# Nanobody edits against ABC-three component system middle component 7

Target (from Gammaproteobacteria, possibly one domain of the protein): MITPTKFTSLNESVLGKAPVILQALDASMSIHKLYSLVEKRFEDAGEFLYAIDVLYVLDAIQVDLVTGMVHKC

Starting nanobody: QVQLQESGGGLVQPGGSLRLSCAASGRIFGINIMSWFRQAPGKEREFVAVATRITGITFYADSVQGRFTVSRDDAKNTVYLQMNSLKPEDTAVYYCAIRQGPTLYSAKEYWGQGTQVTVSA

The site was mostly helical, centred on target residues Ala45 to Leu58. In the starting model, the binder's CDR1 lay against target Tyr50, CDR2 stretched from target Tyr35 across Leu49 to Val63, and CDR3 reached target Leu15, Leu58 and the acidic pair Glu43 and Asp44. Numbering is sequential along each chain and follows no antibody scheme. All structures and binding effects here were computed, and none were measured.

## CDR2 and the central helix

Trial 1 made F59V/Q100H, and the binder was predicted to attach far less firmly. Binder Phe59 had nestled among target Ile31, His32, Tyr35, Phe48 and Leu49, while Gln100 only grazed target Tyr50. The variant could not be placed reliably. Valine probably underfilled the pocket, though the two edits were not separated.

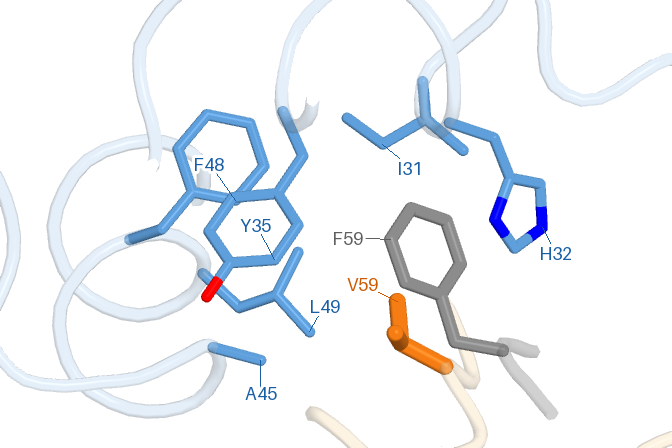
F59V near target Ile31, Tyr35 and Phe48, with the old side chain gray, the new one orange and target residues blue. Throughout, dashed lines are the polar contacts of just the one model drawn; the text follows the consensus of the predictions, so the two can differ.

In trial 2, T52S/I54L looked like a better predicted binder than the start, and both edits were kept. Binder Thr52 had touched target Leu49, whereas serine hydrogen-bonded to target Asp53. Binder Leu54 stayed against target Asp53 and Tyr56 but lost Val57. Hydrogen bonds from binder positions 54 and 55 to that aspartate also disappeared, so this rearrangement offered no clear explanation for the gain.

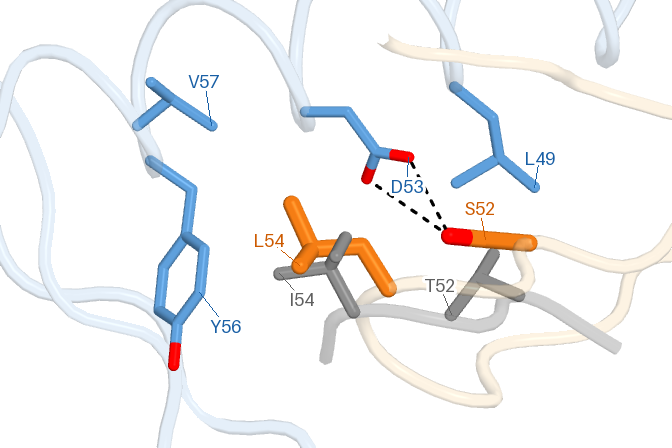
T52S/I54L beside target Leu49, Asp53, Tyr56 and Val57.

Trial 3 set I57L/P102A against the best design so far, and the prediction favored neither. Leucine kept isoleucine's hydrophobic contacts with target Ile31 and Leu49, and binder position 102 remained at the fringe of target Tyr50. A backbone hydrogen bond from binder Thr58 to target His32 was lost. The edits were dropped.

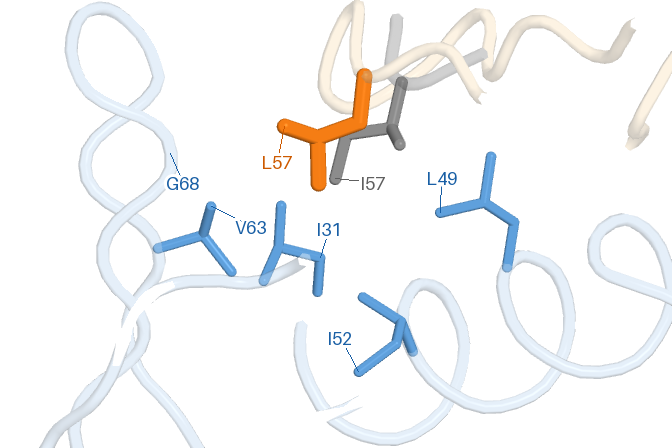
I57L near target Ile31 and Leu49.

## The surface around target Val54 and Val57

With T103W/L104Y in trial 4, the binder was expected to attach about as firmly as before. Binder Trp103 covered target Val54, Val57 and Leu58, which threonine had only brushed, and position 104 stayed marginal to target Leu15. Binder Ile31 lost target Val57, however, so the large ring may partly have traded one contact for another. Neither edit was kept.

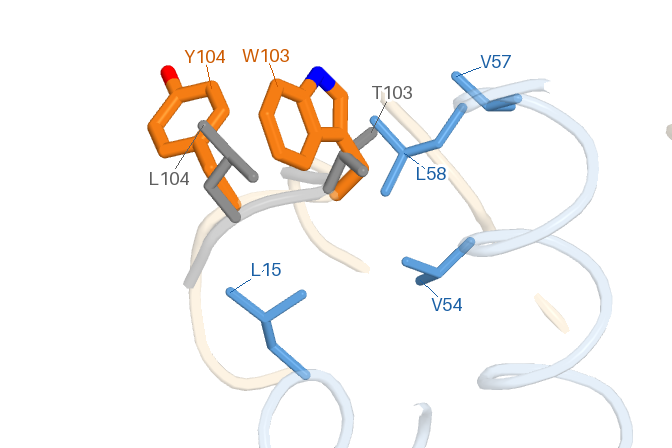
T103W/L104Y near target Leu15, Val54, Val57 and Leu58.

The I31V/L54R variant of trial 5 looked neither better nor worse in the prediction and was set aside. The shorter binder Val31 kept target Tyr50, Asp53 and Val54 but no longer reached Val57. Binder Arg54 picked up that valine while retaining target Asp53 and Tyr56, with no salt bridge to the aspartate.

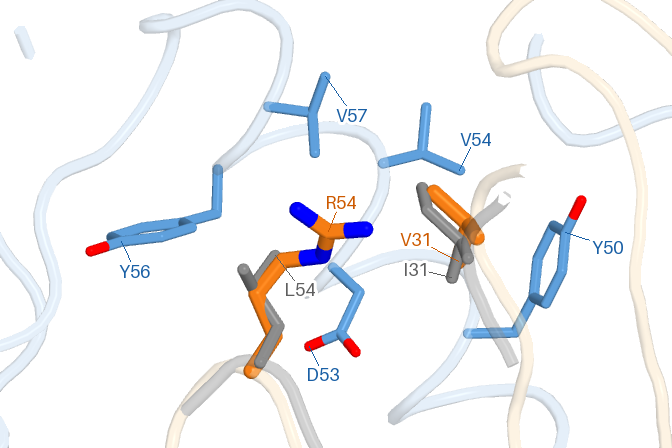
I31V/L54R beside target Tyr50, Asp53, Tyr56 and Val57.

## The CDR2 and CDR3 edges

Trial 6 compared G56R/I57R with the best design so far, and the better predicted binder was the variant, which was carried forward. Binder Arg57 preserved isoleucine's contacts with target Ile31 and Leu49, extended to Leu65 and Gly68, and hydrogen-bonded to the Leu65 backbone. Arginine suits such an edge, with a nonpolar stem for the hydrophobic surface and a polar tip for the loop. Binder Arg56 only skimmed target Leu65, where glycine had made no stable contact. Position 57 was thus the likelier source of the gain, though it was not isolated.

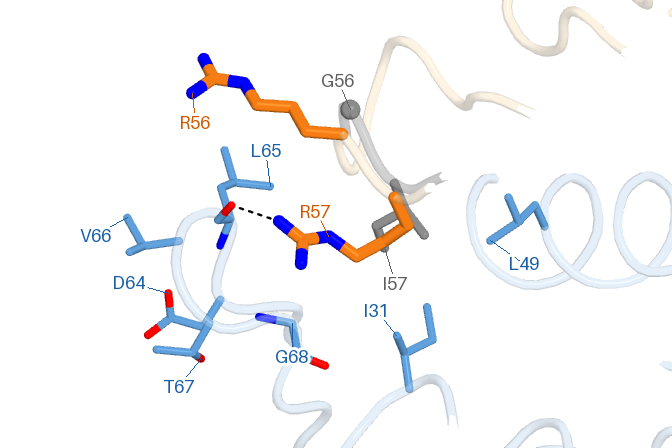
G56R/I57R beside target Ile31, Leu49 and the loop around Leu65.

Carrying Y105D in trial 7, the binder was predicted to hold about as firmly, and the edit was dropped. Binder Tyr105 had rested on target Val54 and Leu58, while aspartate merely approached target Asn11. Binder Ala107 gained target Leu10, perhaps compensating for the missing ring.

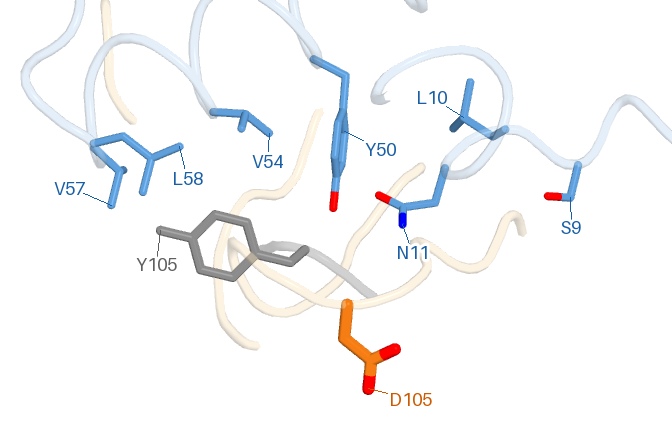
Y105D near target Leu10, Asn11, Val54 and Leu58.

In trial 8, R57T/R99T looked like a worse predicted binder and was rejected. Binder Thr57 still met target Ile31 and Leu49 but gave up Leu65, Gly68 and the hydrogen bond. Binder Thr99 kept target Tyr50 and exchanged Glu47 for Leu10. Either the shorter reach at 57 or the loss of positive charge near an acidic patch could have been responsible.

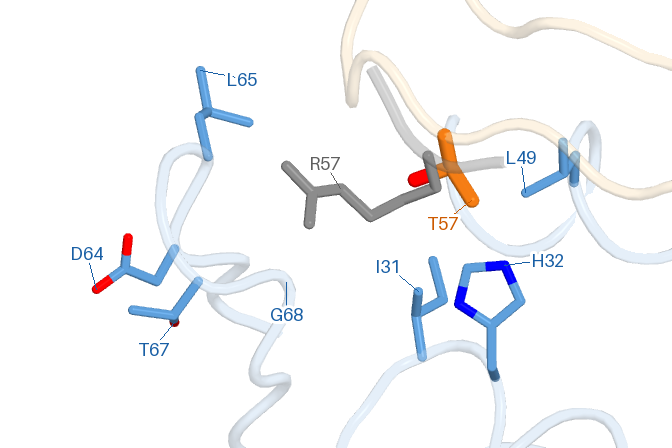
R57T near target Ile31, Leu49, Leu65 and Gly68.

## Around target Gly46 and Leu49

Trial 9 tested I33P against the best design so far, and the prediction favored the variant, so proline was kept. Binder Ile33 had touched target Gly46, Leu49 and Tyr50, and proline retained only the latter two. The contacts did not explain the improvement. Proline restricts the backbone and may have held CDR1 in a suitable shape.

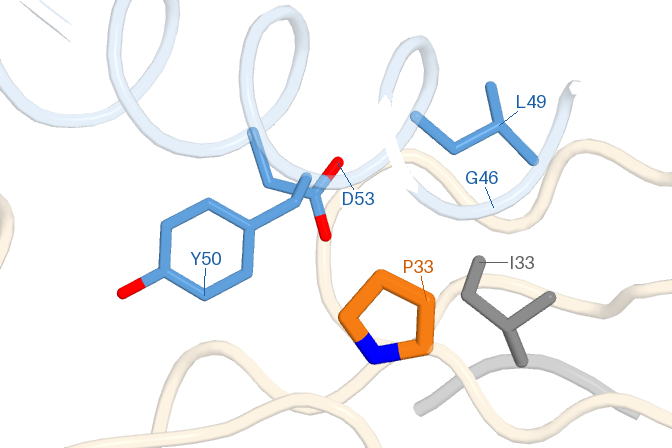
I33P beside target Gly46, Leu49 and Tyr50.

With F59T in trial 10, the binder was expected to attach far less firmly, and the edit was discarded. No dependable binding arrangement emerged. Small, polar threonine presumably could not replace the ring enclosed by target Ile31, His32, Tyr35, Ala45, Phe48 and Leu49. This single edit showed how much the prediction depended on binder Phe59.

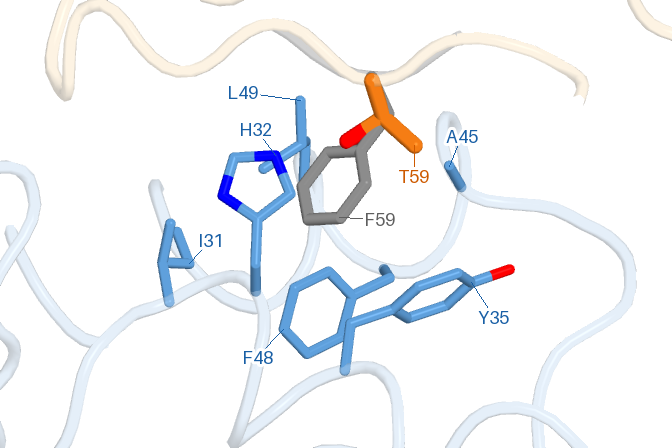
F59T laid onto the earlier design's pose, near target Ile31, Tyr35 and Phe48.

The S35V/V50L variant of trial 11 looked like a far worse predicted binder and was also discarded. Binder Val50 had fitted against target Ala45, Gly46 and Leu49, with binder Ser35 just reaching that glycine. The variant's position on the target was uncertain. Both edits added bulk where the helix came close, so crowding was plausible, but neither could be blamed individually.

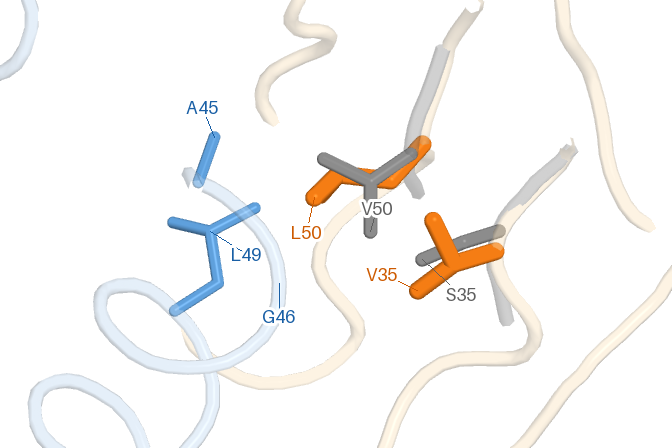
S35V/V50L laid onto the earlier design's pose, beside target Ala45, Gly46 and Leu49.

## From target Tyr50 to Leu58

Trial 12 compared T58L/L104N with the best design so far, which remained the better predicted binder. Binder position 58 kept its backbone hydrogen bond to target His32. Binder Leu104 had covered target Val54 and Leu58 and made a backbone hydrogen bond to Tyr50, whereas asparagine made no lasting contact. Binder Ile31 also lost target Tyr50 and Val54. A polar side chain on this hydrophobic patch was the likelier cause, though it was not tested alone.

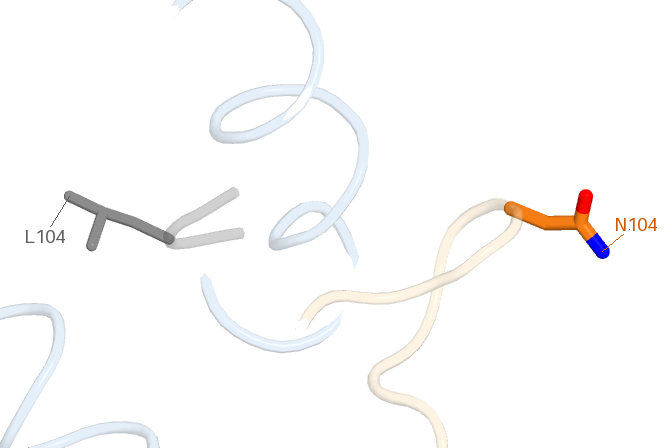
L104N, with the old binder laid onto the new pose and no target residue close enough to be drawn.

Carrying L104I/Y105F in trial 13, the binder was predicted to attach with about equal firmness. Binder Ile104 reproduced leucine's contacts, including the backbone hydrogen bond. Binder Phe105 kept target Val14 and Leu15 and added Leu58. These conservative swaps preserved the hydrophobic character and were not carried forward.

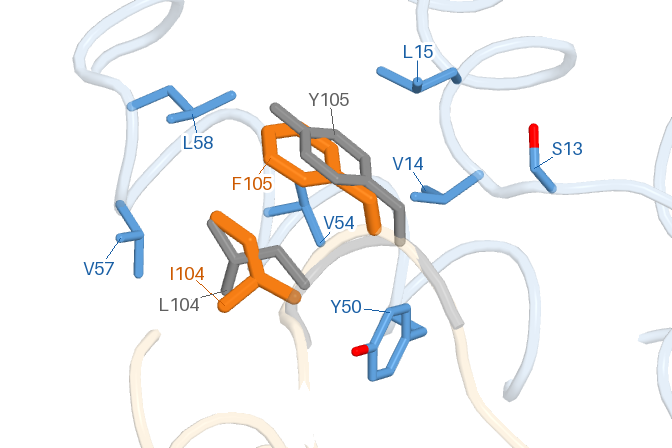
L104I/Y105F near target Val14, Leu15, Tyr50, Val54 and Leu58.

In trial 14, I31V looked neither better nor worse in the prediction, and isoleucine stayed. Binder Val31 held target Tyr50 and Asp53 but lost Val54 and Val57, while binder Thr55 gained contact with that aspartate. Isoleucine's extra reach apparently mattered little.

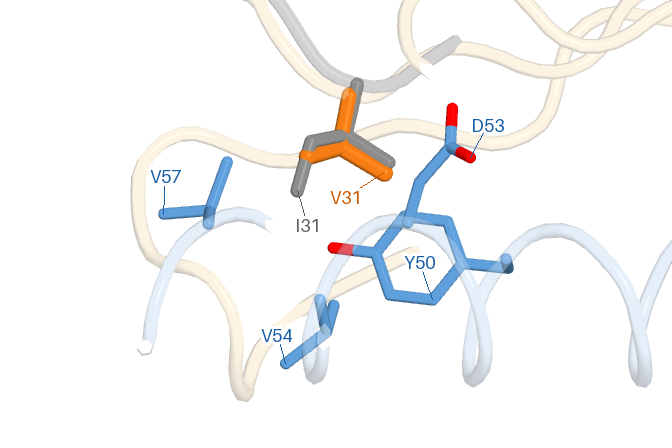
I31V beside target Tyr50, Asp53, Val54 and Val57.

## The pocket between target Tyr35 and Leu49

Trial 15 set F59Y/E109Y against the best design so far, which remained by far the better predicted binder. The edits added a hydroxyl to the enclosed ring at binder position 59 and removed binder Glu109's negative charge beside target Asp44. Relieving that repulsion might have helped, but no trustworthy complex was obtained.

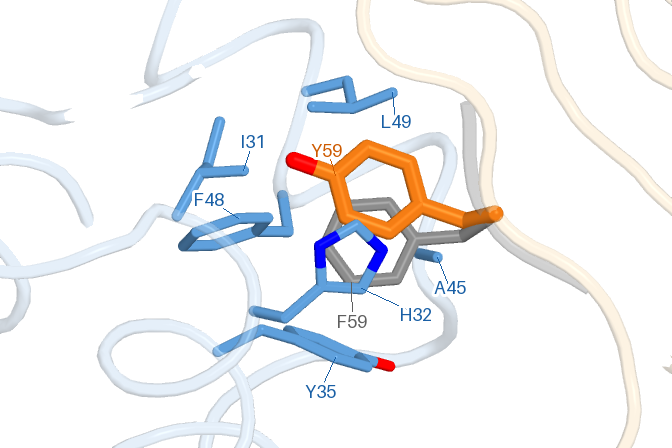
F59Y laid onto the earlier design's pose, near target Ile31, His32 and Tyr35.

With F59Y alone in trial 16, the binder was expected to attach far less firmly, so phenylalanine stayed. Tyrosine kept most of the ring's contacts and hydrogen-bonded to the backbone of target Ile31 and His32, but lost its packing against that isoleucine. The pocket seemed to fit phenylalanine closely, and the new bonds may not have repaid the cost of burying a hydroxyl. This edit could by itself account for trial 15.

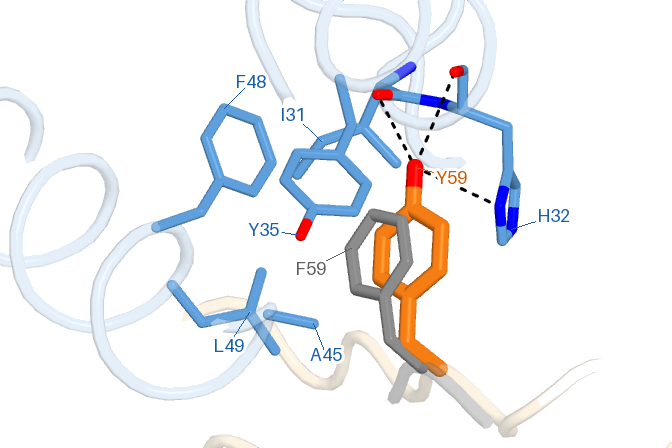
F59Y among target Ile31, His32, Tyr35, Ala45, Phe48 and Leu49.

The V50S variant of trial 17 looked like a far worse predicted binder and was rejected. The model found no convincing placement for it. Smaller, polar serine probably lost binder Val50's snug hydrophobic fit against target Ala45, Gly46 and Leu49.

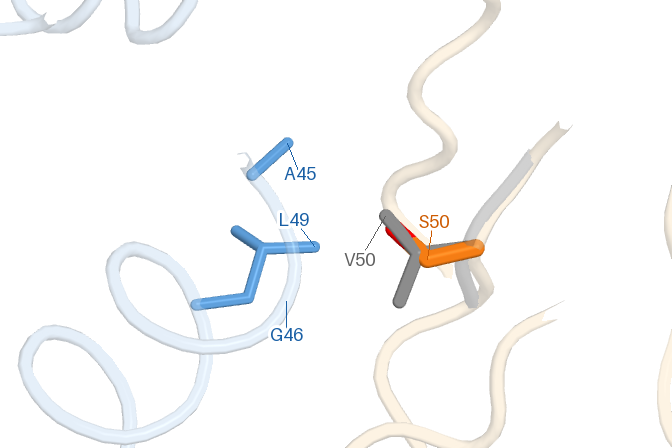
V50S laid onto the earlier design's pose, beside target Ala45, Gly46 and Leu49.

## What the target wants from a binder

The best design overall came from trial 9 and carried I33P/T52S/I54L/G56R/I57R. It was predicted to bind far better than the start, with a confidently modelled interface.

Final nanobody: QVQLQESGGGLVQPGGSLRLSCAASGRIFGINPMSWFRQAPGKEREFVAVASRLTRRTFYADSVQGRFTVSRDDAKNTVYLQMNSLKPEDTAVYYCAIRQGPTLYSAKEYWGQGTQVTVSA

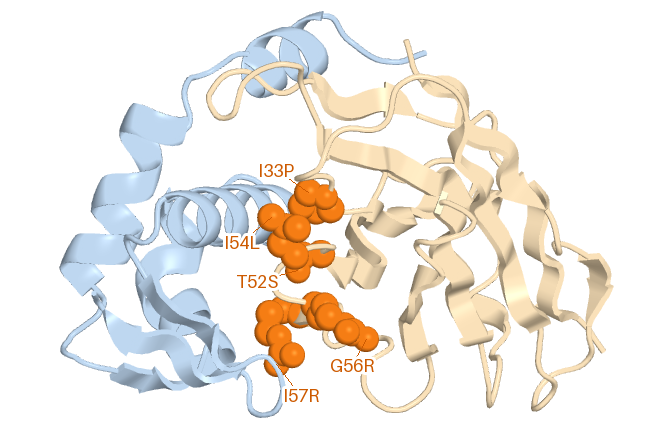
The final complex, with the target pale blue, the binder pale orange and side chains that differ from the start as orange spheres.

The predictions favored a closely fitted hydrophobic core around target Leu49, with phenylalanine at binder position 59 and valine at 50. They also favored proline at binder 33 and, as pairs, Ser52 with Leu54 near target Asp53 and Arg56 with Arg57 at the target's Leu65 loop.

Less certainly, they supported a hydrophobic side chain at binder 104, over target Val54 and Leu58, and arginine at 99, which formed a salt bridge with target Asp44 in the final model. Binder positions 31, 103 and 105 tolerated the changes tried without a predicted gain.

The edits to avoid, on these predictions, were smaller or hydroxyl-bearing residues at binder 59, serine at 50, and added bulk at 35 and 50 together. Extra contacts or hydrogen bonds did not by themselves make a better predicted binder.